Client: The target is prefoldin subunit beta from Methanosphaera sp.

Target sequence: MDIQQNVQEQLNQFQQVQQQAQSIAMQKQTVSLQINEAKKALDELSKTNDDQEVYKTAGPLLIKTTKAESEAELKDNIEMLEIRQKTIEKQEKRISSRLEELQTSLKTAMSQIQQ

Starting minibinder: MERERERERFRRLRLRVAEFQDRLLERLKKAISSNSGFDAEYLLEIFLDYSEILSAMFRGQPPNEEALEEFLQRFEKFDQQHEPQ

Folding the sequences together gives this model.
């Protein structure tokens, strides 16, 4: 493998990992928004009494439900989302470390081209 | 109100960073394949500075428009000096 091919392969790897980093950042933002929305809904629900009408979306439909069922579903959803958030943060750290490794490798490989 | 202005500034910076990604990378790959080592190393330095800006944004650090403008100017200066005939 000549020097130019080696540099191209490492650059391709850096690109792939950087795209993964962008994807992970988007997933992190989405999960964070979902957690915030669920927590806001739970907070607003705590201000209602048991006889107020509560509705949830089911695709194109609005379906009547109860305060108790909605609180249980929101709490379960928040718990699941927080687990996913922890997984995403671990992946983010791994990707960041990989980018640093590839950056160092790229600088070394690129200096060989100048010879 | 201050948070709203910072969110808008961050969004604009993110769009500008994404706009340059394909252009810079295409020029870097071209420099590598044409065995233009000085050009390739110069473009790599710009690309790595851009990648650090992107990494900081992924980590939630405030955007730095001054760094983005410097990055853009370095790339445009390279384009002016290395236009093919």
């Amino acid at each position: 493998m000549d020097i130019q091919q080696n540099v191209q392969e490492q650059l391709n790897q850096f690109q792939q990992v950087q795209q993964q980093a962008q994807s992970i950042a988007m997933q992190k933002q989405t999960v964070s928004l979902q957690i915030n929305e669920a927590k806001k809904a739970l907070d607003e629900l705590s201000k209602t009494n048991d006889d107020q009408e509560v509705y949830k979306t089911a695709g194109p439909l609005l379906i009547k439900t109860t305060k108790a069922e909605s609180e249980a579903e929101l709490k379960d959803n928040i718990e699941m989302l927080e687990i996913r958030q922890k997984t995403i943060e671990k992946q983010e750290k791994r990707i960041s470390s990989r980018l640093e490794e590839l950056q160092t490798s790229l600088k070394t490989a690129m200096s060989q081209i100048q010879q | 109100m201050e948070r709203e202005r910072e969110r808008e500034r961050f969004r604009r910076l993110r769009l500008r960073v994404a706009e340059f990604q394909d252009r810079l990378l295409e020029r870097l790959k071209k420099a590598i394949s044409s065995n233009s080592g000085f050009d390739a190393e110069y473009l790599l330095e710009i690309f790595l500075d851009y990648s650090e800006i992107l990494s900081a944004m992924f980590r939630g650090q405030p955007p730095n428009e001054e760094a983005l403008e410097e990055f853009l100017q370095r790339f445009e200066k390279f384009d002016q000096q290395h236009e093919p005939q």

Consultant: The structures and binding effects here, however believable, are computed rather than measured.

Client: As a first step, classify the effect of the binder replacements F47H/L48S on affinity: enhancing, neutral, or detrimental?

Consultant: Detrimental, by prediction. In the starting design, our reference, F47 in helix 2 rests against target F14, and binder L48 against target Q103 and K107. The variant has no reliable bound arrangement, plausibly because polar side chains replace hydrophobic packing.

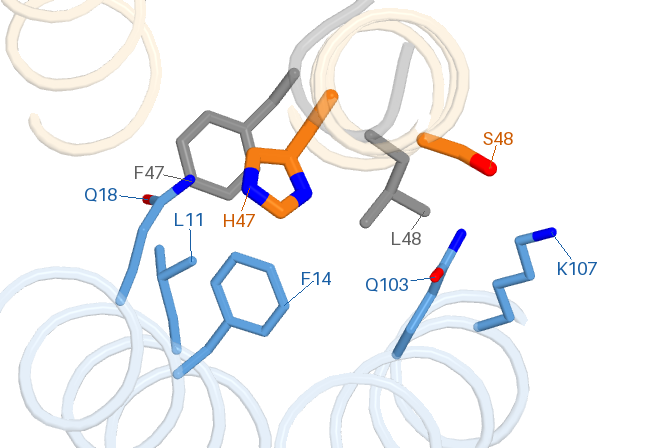
F47H/L48S laid onto the earlier pose near target F14, Q103 and K107, with old side chains gray, new ones orange and target residues blue. Only one of the repeated predictions is pictured each time, with dashes for its possible hydrogen bonds; the discussion ignores those that don't recur across predictions.

Client: How does R14E/L28K/A40S stack up against the reference on binding?

Consultant: Behind it, as modelled. Binder R14 hydrogen-bonds to target Q29, while binder L28 and A40 meet target L11 and M110 respectively. The variant cannot be placed with confidence. A lysine charge beside a hydrophobic leucine may hurt, but so may either other replacement.

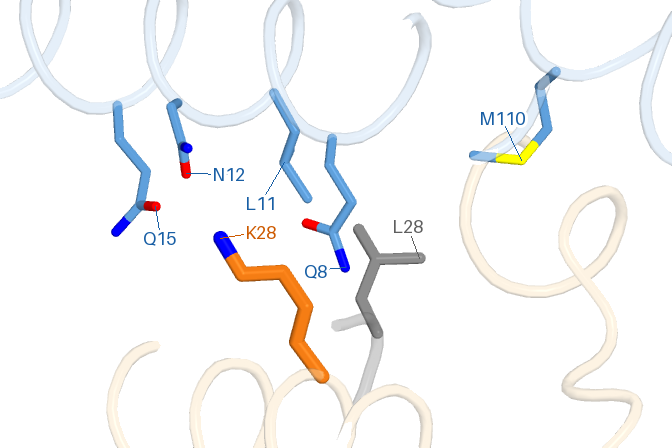
L28K laid onto the earlier pose, near target L11, Q15 and M110.

Client: Is A40S/L48V worth synthesizing if my goal is tighter binding?

Consultant: No, it is predicted to bind worse. Its placement is uncertain, so the reasons are inferences: serine brings a hydroxyl toward nonpolar target M110, and the shorter valine may not reach target Q103 and K107.

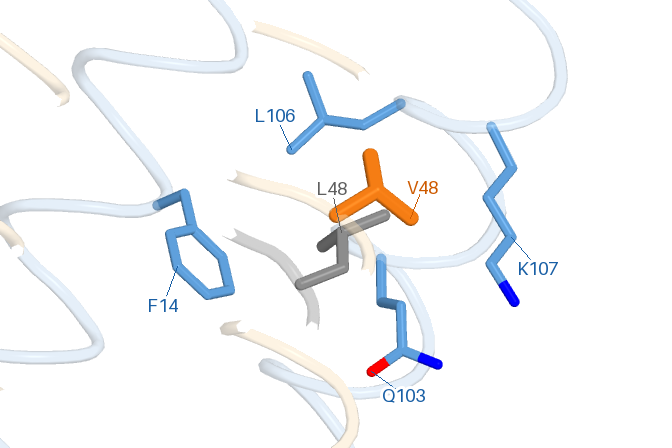
L48V with target F14, Q103, L106 and K107.

Client: Assess whether S33D/A40G is likely to gain or lose affinity.

Consultant: It is expected to gain, and becomes the reference. In helix 1, S33 only grazes target Q8, whereas aspartate, a good acceptor, hydrogen-bonds to it. Binder G40 gives up most of alanine's contact with target M110, but binder I32 and E41 gain packing against target I113 and S111 respectively. Binder G37 also forms a main-chain hydrogen bond with the backbone of target Q114. Removing a methyl may let the chains settle closer, though neither replacement is isolated.

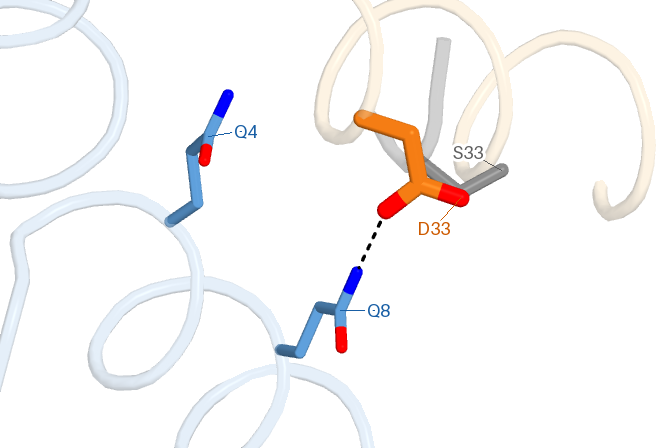
S33D with target Q4 and Q8.

Client: Is I32L/R59F enhancing, neutral, or detrimental?

Consultant: Strongly detrimental, in the prediction. Binder I32 nestles among target Q4, V7, Q8, M110 and I113, while binder R59 only skims target A25 and E92. No dependable pose emerges. Leucine's different branching may fit that niche poorly, although the new phenylalanine could also be responsible.

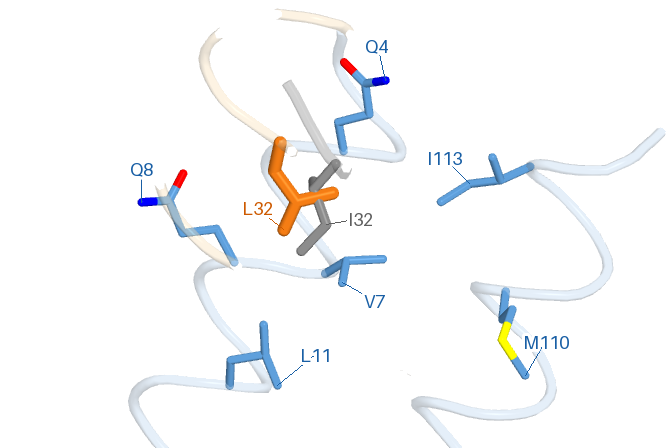
I32L among target Q4, V7, Q8, M110 and I113.

Client: How does F47H/L48F/F58M compare with the reference?

Consultant: It falls behind in predicted binding. Along helix 2, H47 keeps target F14 but loses target L11, F48 adds target L106, and M58 trades target Q22 for A25. The backbone bond from binder G37 to target Q114 also disappears, so the losses may outweigh the added packing.

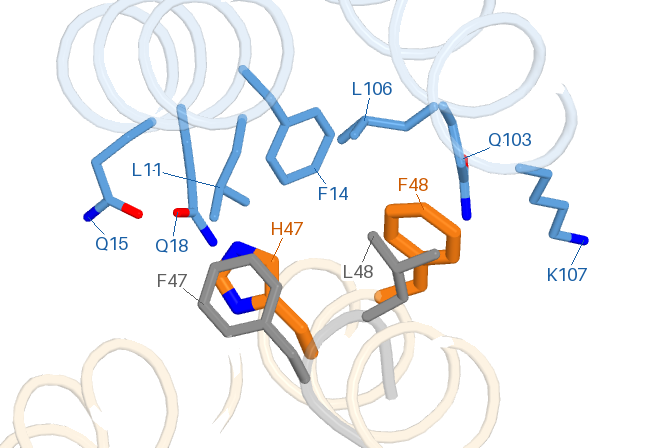
F47H/L48F with target L11, F14, Q103, L106 and K107.

Client: Is I32V/R59H worth making for tighter binding?

Consultant: No, the expectation is weaker binding. Binder V32 keeps isoleucine's packing partners but loses the backbone hydrogen bond to target Q4, and binder F47 leaves target L11. Yet binder H59 gains a hydrogen bond to target E92, as does binder K29 to target Q8 and N12. These mixed contacts don't clearly explain the result.

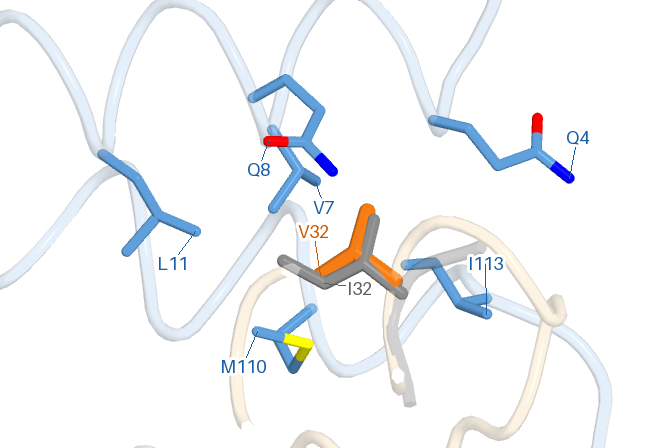
I32V with target Q4, V7, Q8, M110 and I113.

Client: Is I32Y/D33Q likely to gain or lose affinity?

Consultant: It is predicted to lose a great deal, and no credible complex is modelled. Tyrosine is probably too bulky for the niche by target V7 and M110. Glutamine may also disturb the hydrogen bond that binder D33 makes with target Q8.

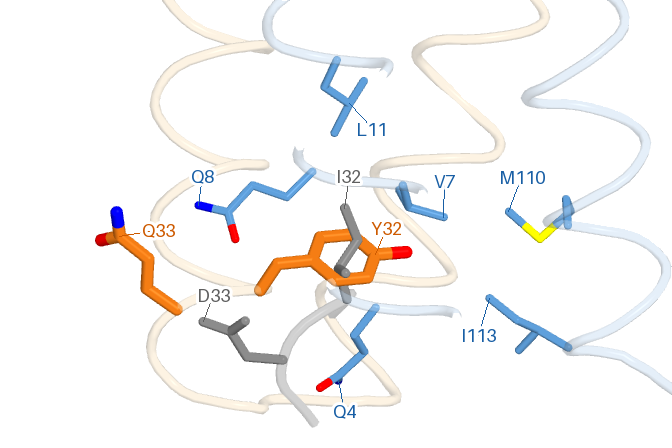
I32Y/D33Q with target V7, Q8, M110 and I113.

Client: How would you classify I32N/E45R/L48F?

Consultant: As strongly detrimental to computed affinity, with no trustworthy pose. Binder E45 hardly meets target K107, but arginine would put like charges near each other. Asparagine at binder position 32 brings a polar amide into a partly hydrophobic niche. Either could hurt, and the share of L48F is unknown.

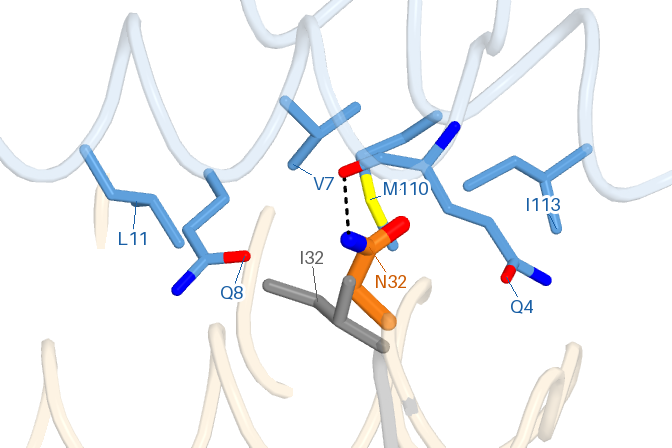
I32N with target V7, L11, M110 and I113.

Client: How does A18K stack up against the reference?

Consultant: Ahead of it in predicted binding, so K18 is carried forward. Neither alanine nor lysine at this helix 1 position makes lasting contact with the target. Binder L28 does gain packing against target M110, which suggests an indirect effect whose cause is unclear.

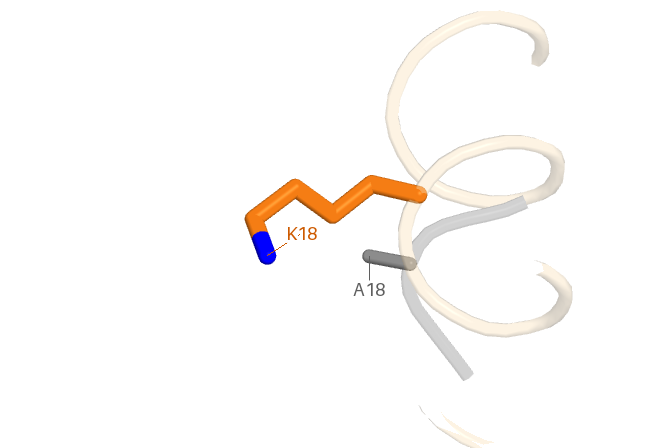
A18K, with the old binder laid onto the new pose and no target residue near enough to draw.

Client: Would L25N/E41Q/L48F be worth synthesizing?

Consultant: No, it is expected to bind worse. Binder L25 lies against target L11 and Q15, and asparagine offers only a hydrogen bond to the latter. Binder Q41 packs as glutamate does. Binder F48 again reaches target L106, but binder L28 loses target M110 and binder S51 loses target F14. Thinner hydrophobic coverage is a plausible cause.

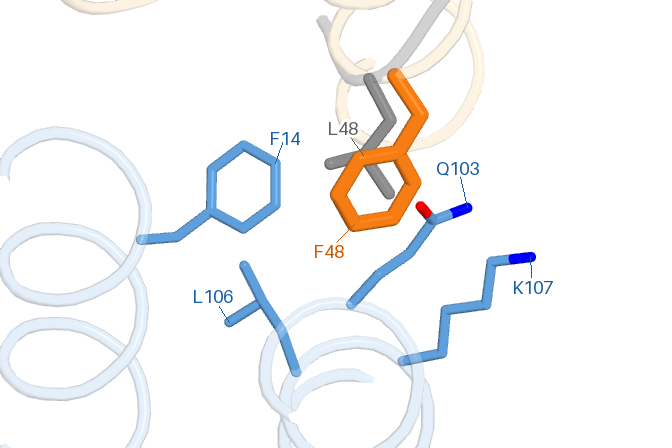
L48F with target F14, Q103, L106 and K107.

Client: Assess whether S36N/F38T gains or loses affinity.

Consultant: A gain is predicted, making this the reference. In the binder's loop, N36 only brushes target I113 and Q114, as serine does. Early in helix 2, F38 has no stable target partner, whereas T38 lightly meets target Q114 and Q115. Binder N35 gains a hydrogen bond to target Q114. Polar side chains may suit this glutamine-rich end of the target, but the credit belongs to the pair.

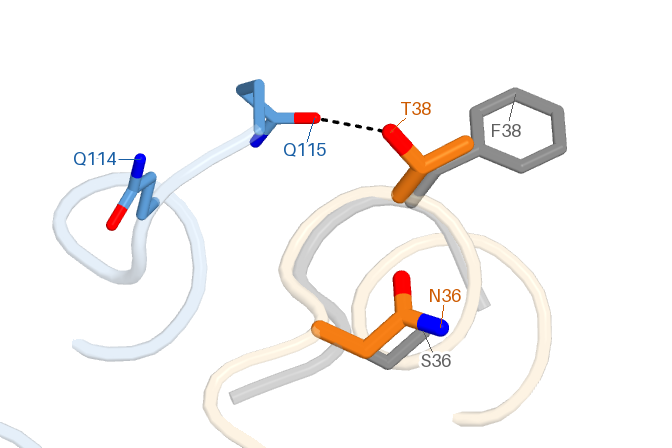
S36N/F38T with target Q114 and Q115.

Client: Classify Q21F/E41Q: enhancing, neutral, or detrimental?

Consultant: Detrimental, as computed. Binder Q21 hydrogen-bonds to target Q18, which a phenylalanine side chain cannot do. Binder Q41 stays against target M110 but lacks glutamate's bond to target Q115, and the bond from binder N35 to target Q114 goes too. These polar losses probably account for the decline.

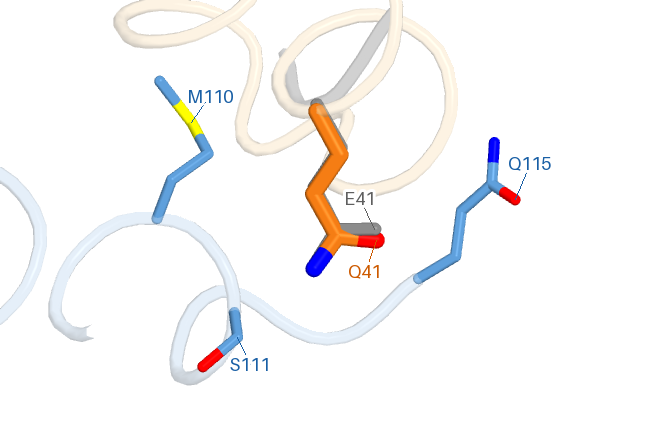
E41Q with target M110, S111 and Q115.

Client: Where does N35Q/G40Y/L48Q stand against the reference?

Consultant: Far behind in predicted binding, with no convincing placement. Binder G40 sits by target M110, where tyrosine may not fit. The other replacements may disturb binder N35's contacts with target Q4 and Q114 and binder L48's packing against target F14, Q103 and K107.

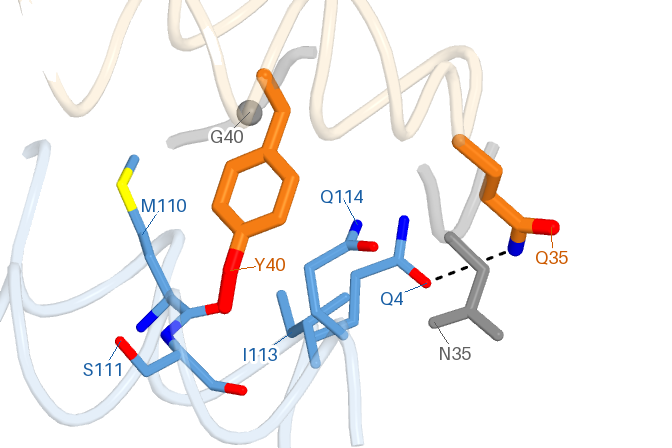
N35Q/G40Y with target Q4, M110, I113 and Q114.

Client: Is K29R/I32V/S55D worth synthesizing for tighter binding?

Consultant: Yes, likely worth it on the predictions, and it becomes the reference. Binder K29 makes only glancing contact, whereas arginine's broad donor group hydrogen-bonds to target Q8, N12 and Q15, and the residue lies against target Q8 and L11. In helix 2, D55 turns serine's faint contact into hydrogen bonds with target Q18 and Q22. Binder V32 keeps the niche filled, though backbone bonds to target Q4 are among the contacts lost. Since I32V also appears in an unfavorable step, the new polar contacts are the likelier cause.

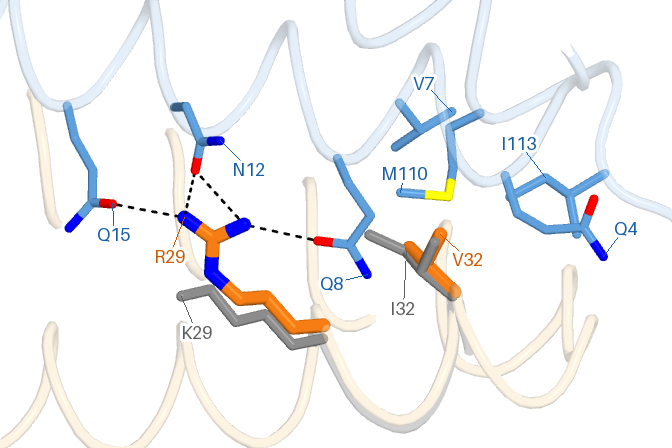
K29R/I32V with target V7, Q8, N12, Q15 and M110.

Client: Is L43F likely to gain or lose affinity?

Consultant: Likely neither; modelled affinity holds, and the reference keeps L43. Neither side chain at this helix 2 position steadily engages the target. A hydrogen bond appears between binder E41 and target Q115 without evident benefit.

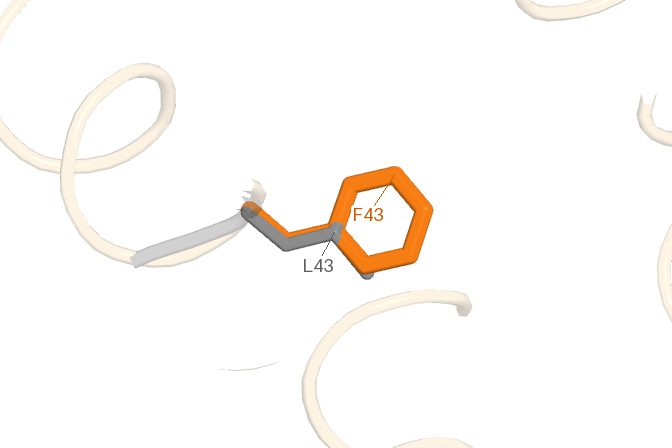
L43F, with no target residue close enough to draw.

Client: How would you classify S51A/G60R?

Consultant: As detrimental to predicted affinity. Binder A51 still meets target F14 but loses serine's backbone hydrogen bond with target Q18, and binder D55 loses its bonds to target Q18 and Q22. In the loop, R60 gains packing against target Q29, apparently too little to compensate.

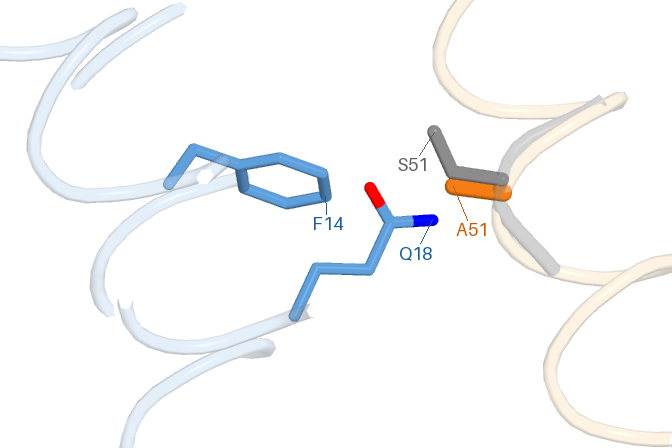
S51A with target F14 and Q18.

Client: How does N35G/G60R stack up on binding?

Consultant: Behind the reference, by prediction. Binder R60 now hydrogen-bonds to target Q29, but binder G35 loses asparagine's bond to target Q4. Binder L25, L28 and G37 also lose target L11, M110 and Q114 respectively. Glycine may loosen the loop, though G60R, shared with the previous step, could itself be harmful.

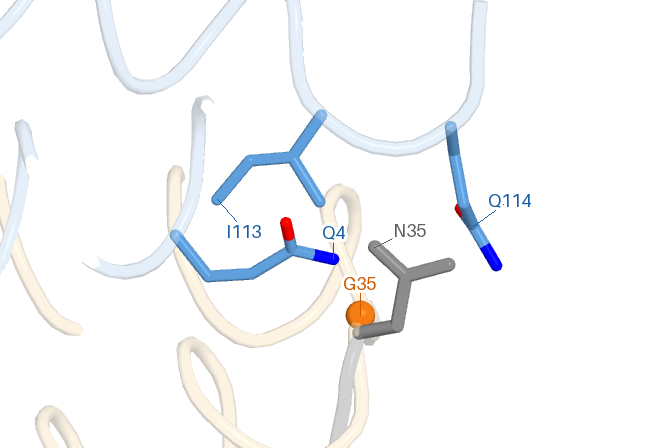
N35G with target Q4, I113 and Q114.

Client: Is R59K/Q61E worth making for tighter binding?

Consultant: Probably not; computed binding looks unchanged, so the reference stays. Like arginine, binder K59 makes only marginal contact around target A25 and E92, and loop position 61 has no persistent target partner either way.

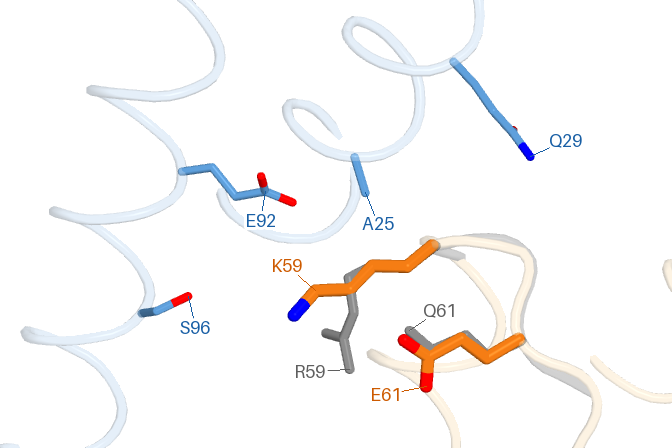
R59K/Q61E with target A25, Q29, E92 and S96.

Client: Which design comes out best overall?

Consultant: The current reference, carrying A18K/K29R/I32V/S33D/S36N/F38T/A40G/S55D. It is predicted to bind far better than the start, with a confidently modelled interface.

Final sequence: MERERERERFRRLRLRVKEFQDRLLERLRKAVDSNNGTDGEYLLEIFLDYSEILDAMFRGQPPNEEALEEFLQRFEKFDQQHEPQ

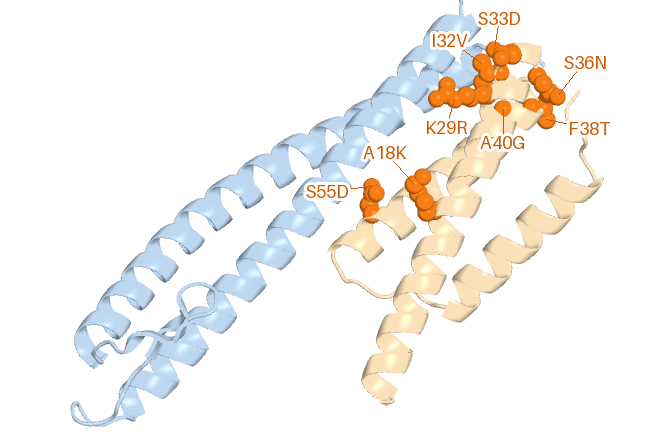
The whole final complex, with the target pale blue, the binder pale orange and side chains that differ from the start as orange spheres.

Client: What does this target want from a binder?

Consultant: The predictions favor hydrophobic packing bordered by hydrogen bonds to the target's many amides. On binder helix 1, L25 and L28 cover target L11, while isoleucine or valine at position 32 fills the niche by target V7, M110 and I113. On helix 2, L44, F47 and L48 together cover target F14, Q103, L106, K107 and M110, and binder F58 meets target Q22 and M26.

Around that core, they favor polar partners: binder R29 for target Q8, N12 and Q15, binder D33 for target Q8, and binder Q21, S51 and D55 around target Q18. Binder N35, the G37 backbone and T38 hold target Q4, Q114 and Q115 respectively, with binder G40 and E41 beside target M110. Binder K18 is favored without steady contact.

They disfavor variants with polar replacements at binder positions 25, 28, 47 or 48, leucine, tyrosine or asparagine at 32, or serine or tyrosine at 40. Variants with L48F or G60R also fall behind even when they add contacts. Most of these replacements come in groups, so the overall pattern is firmer than the verdict on any single one.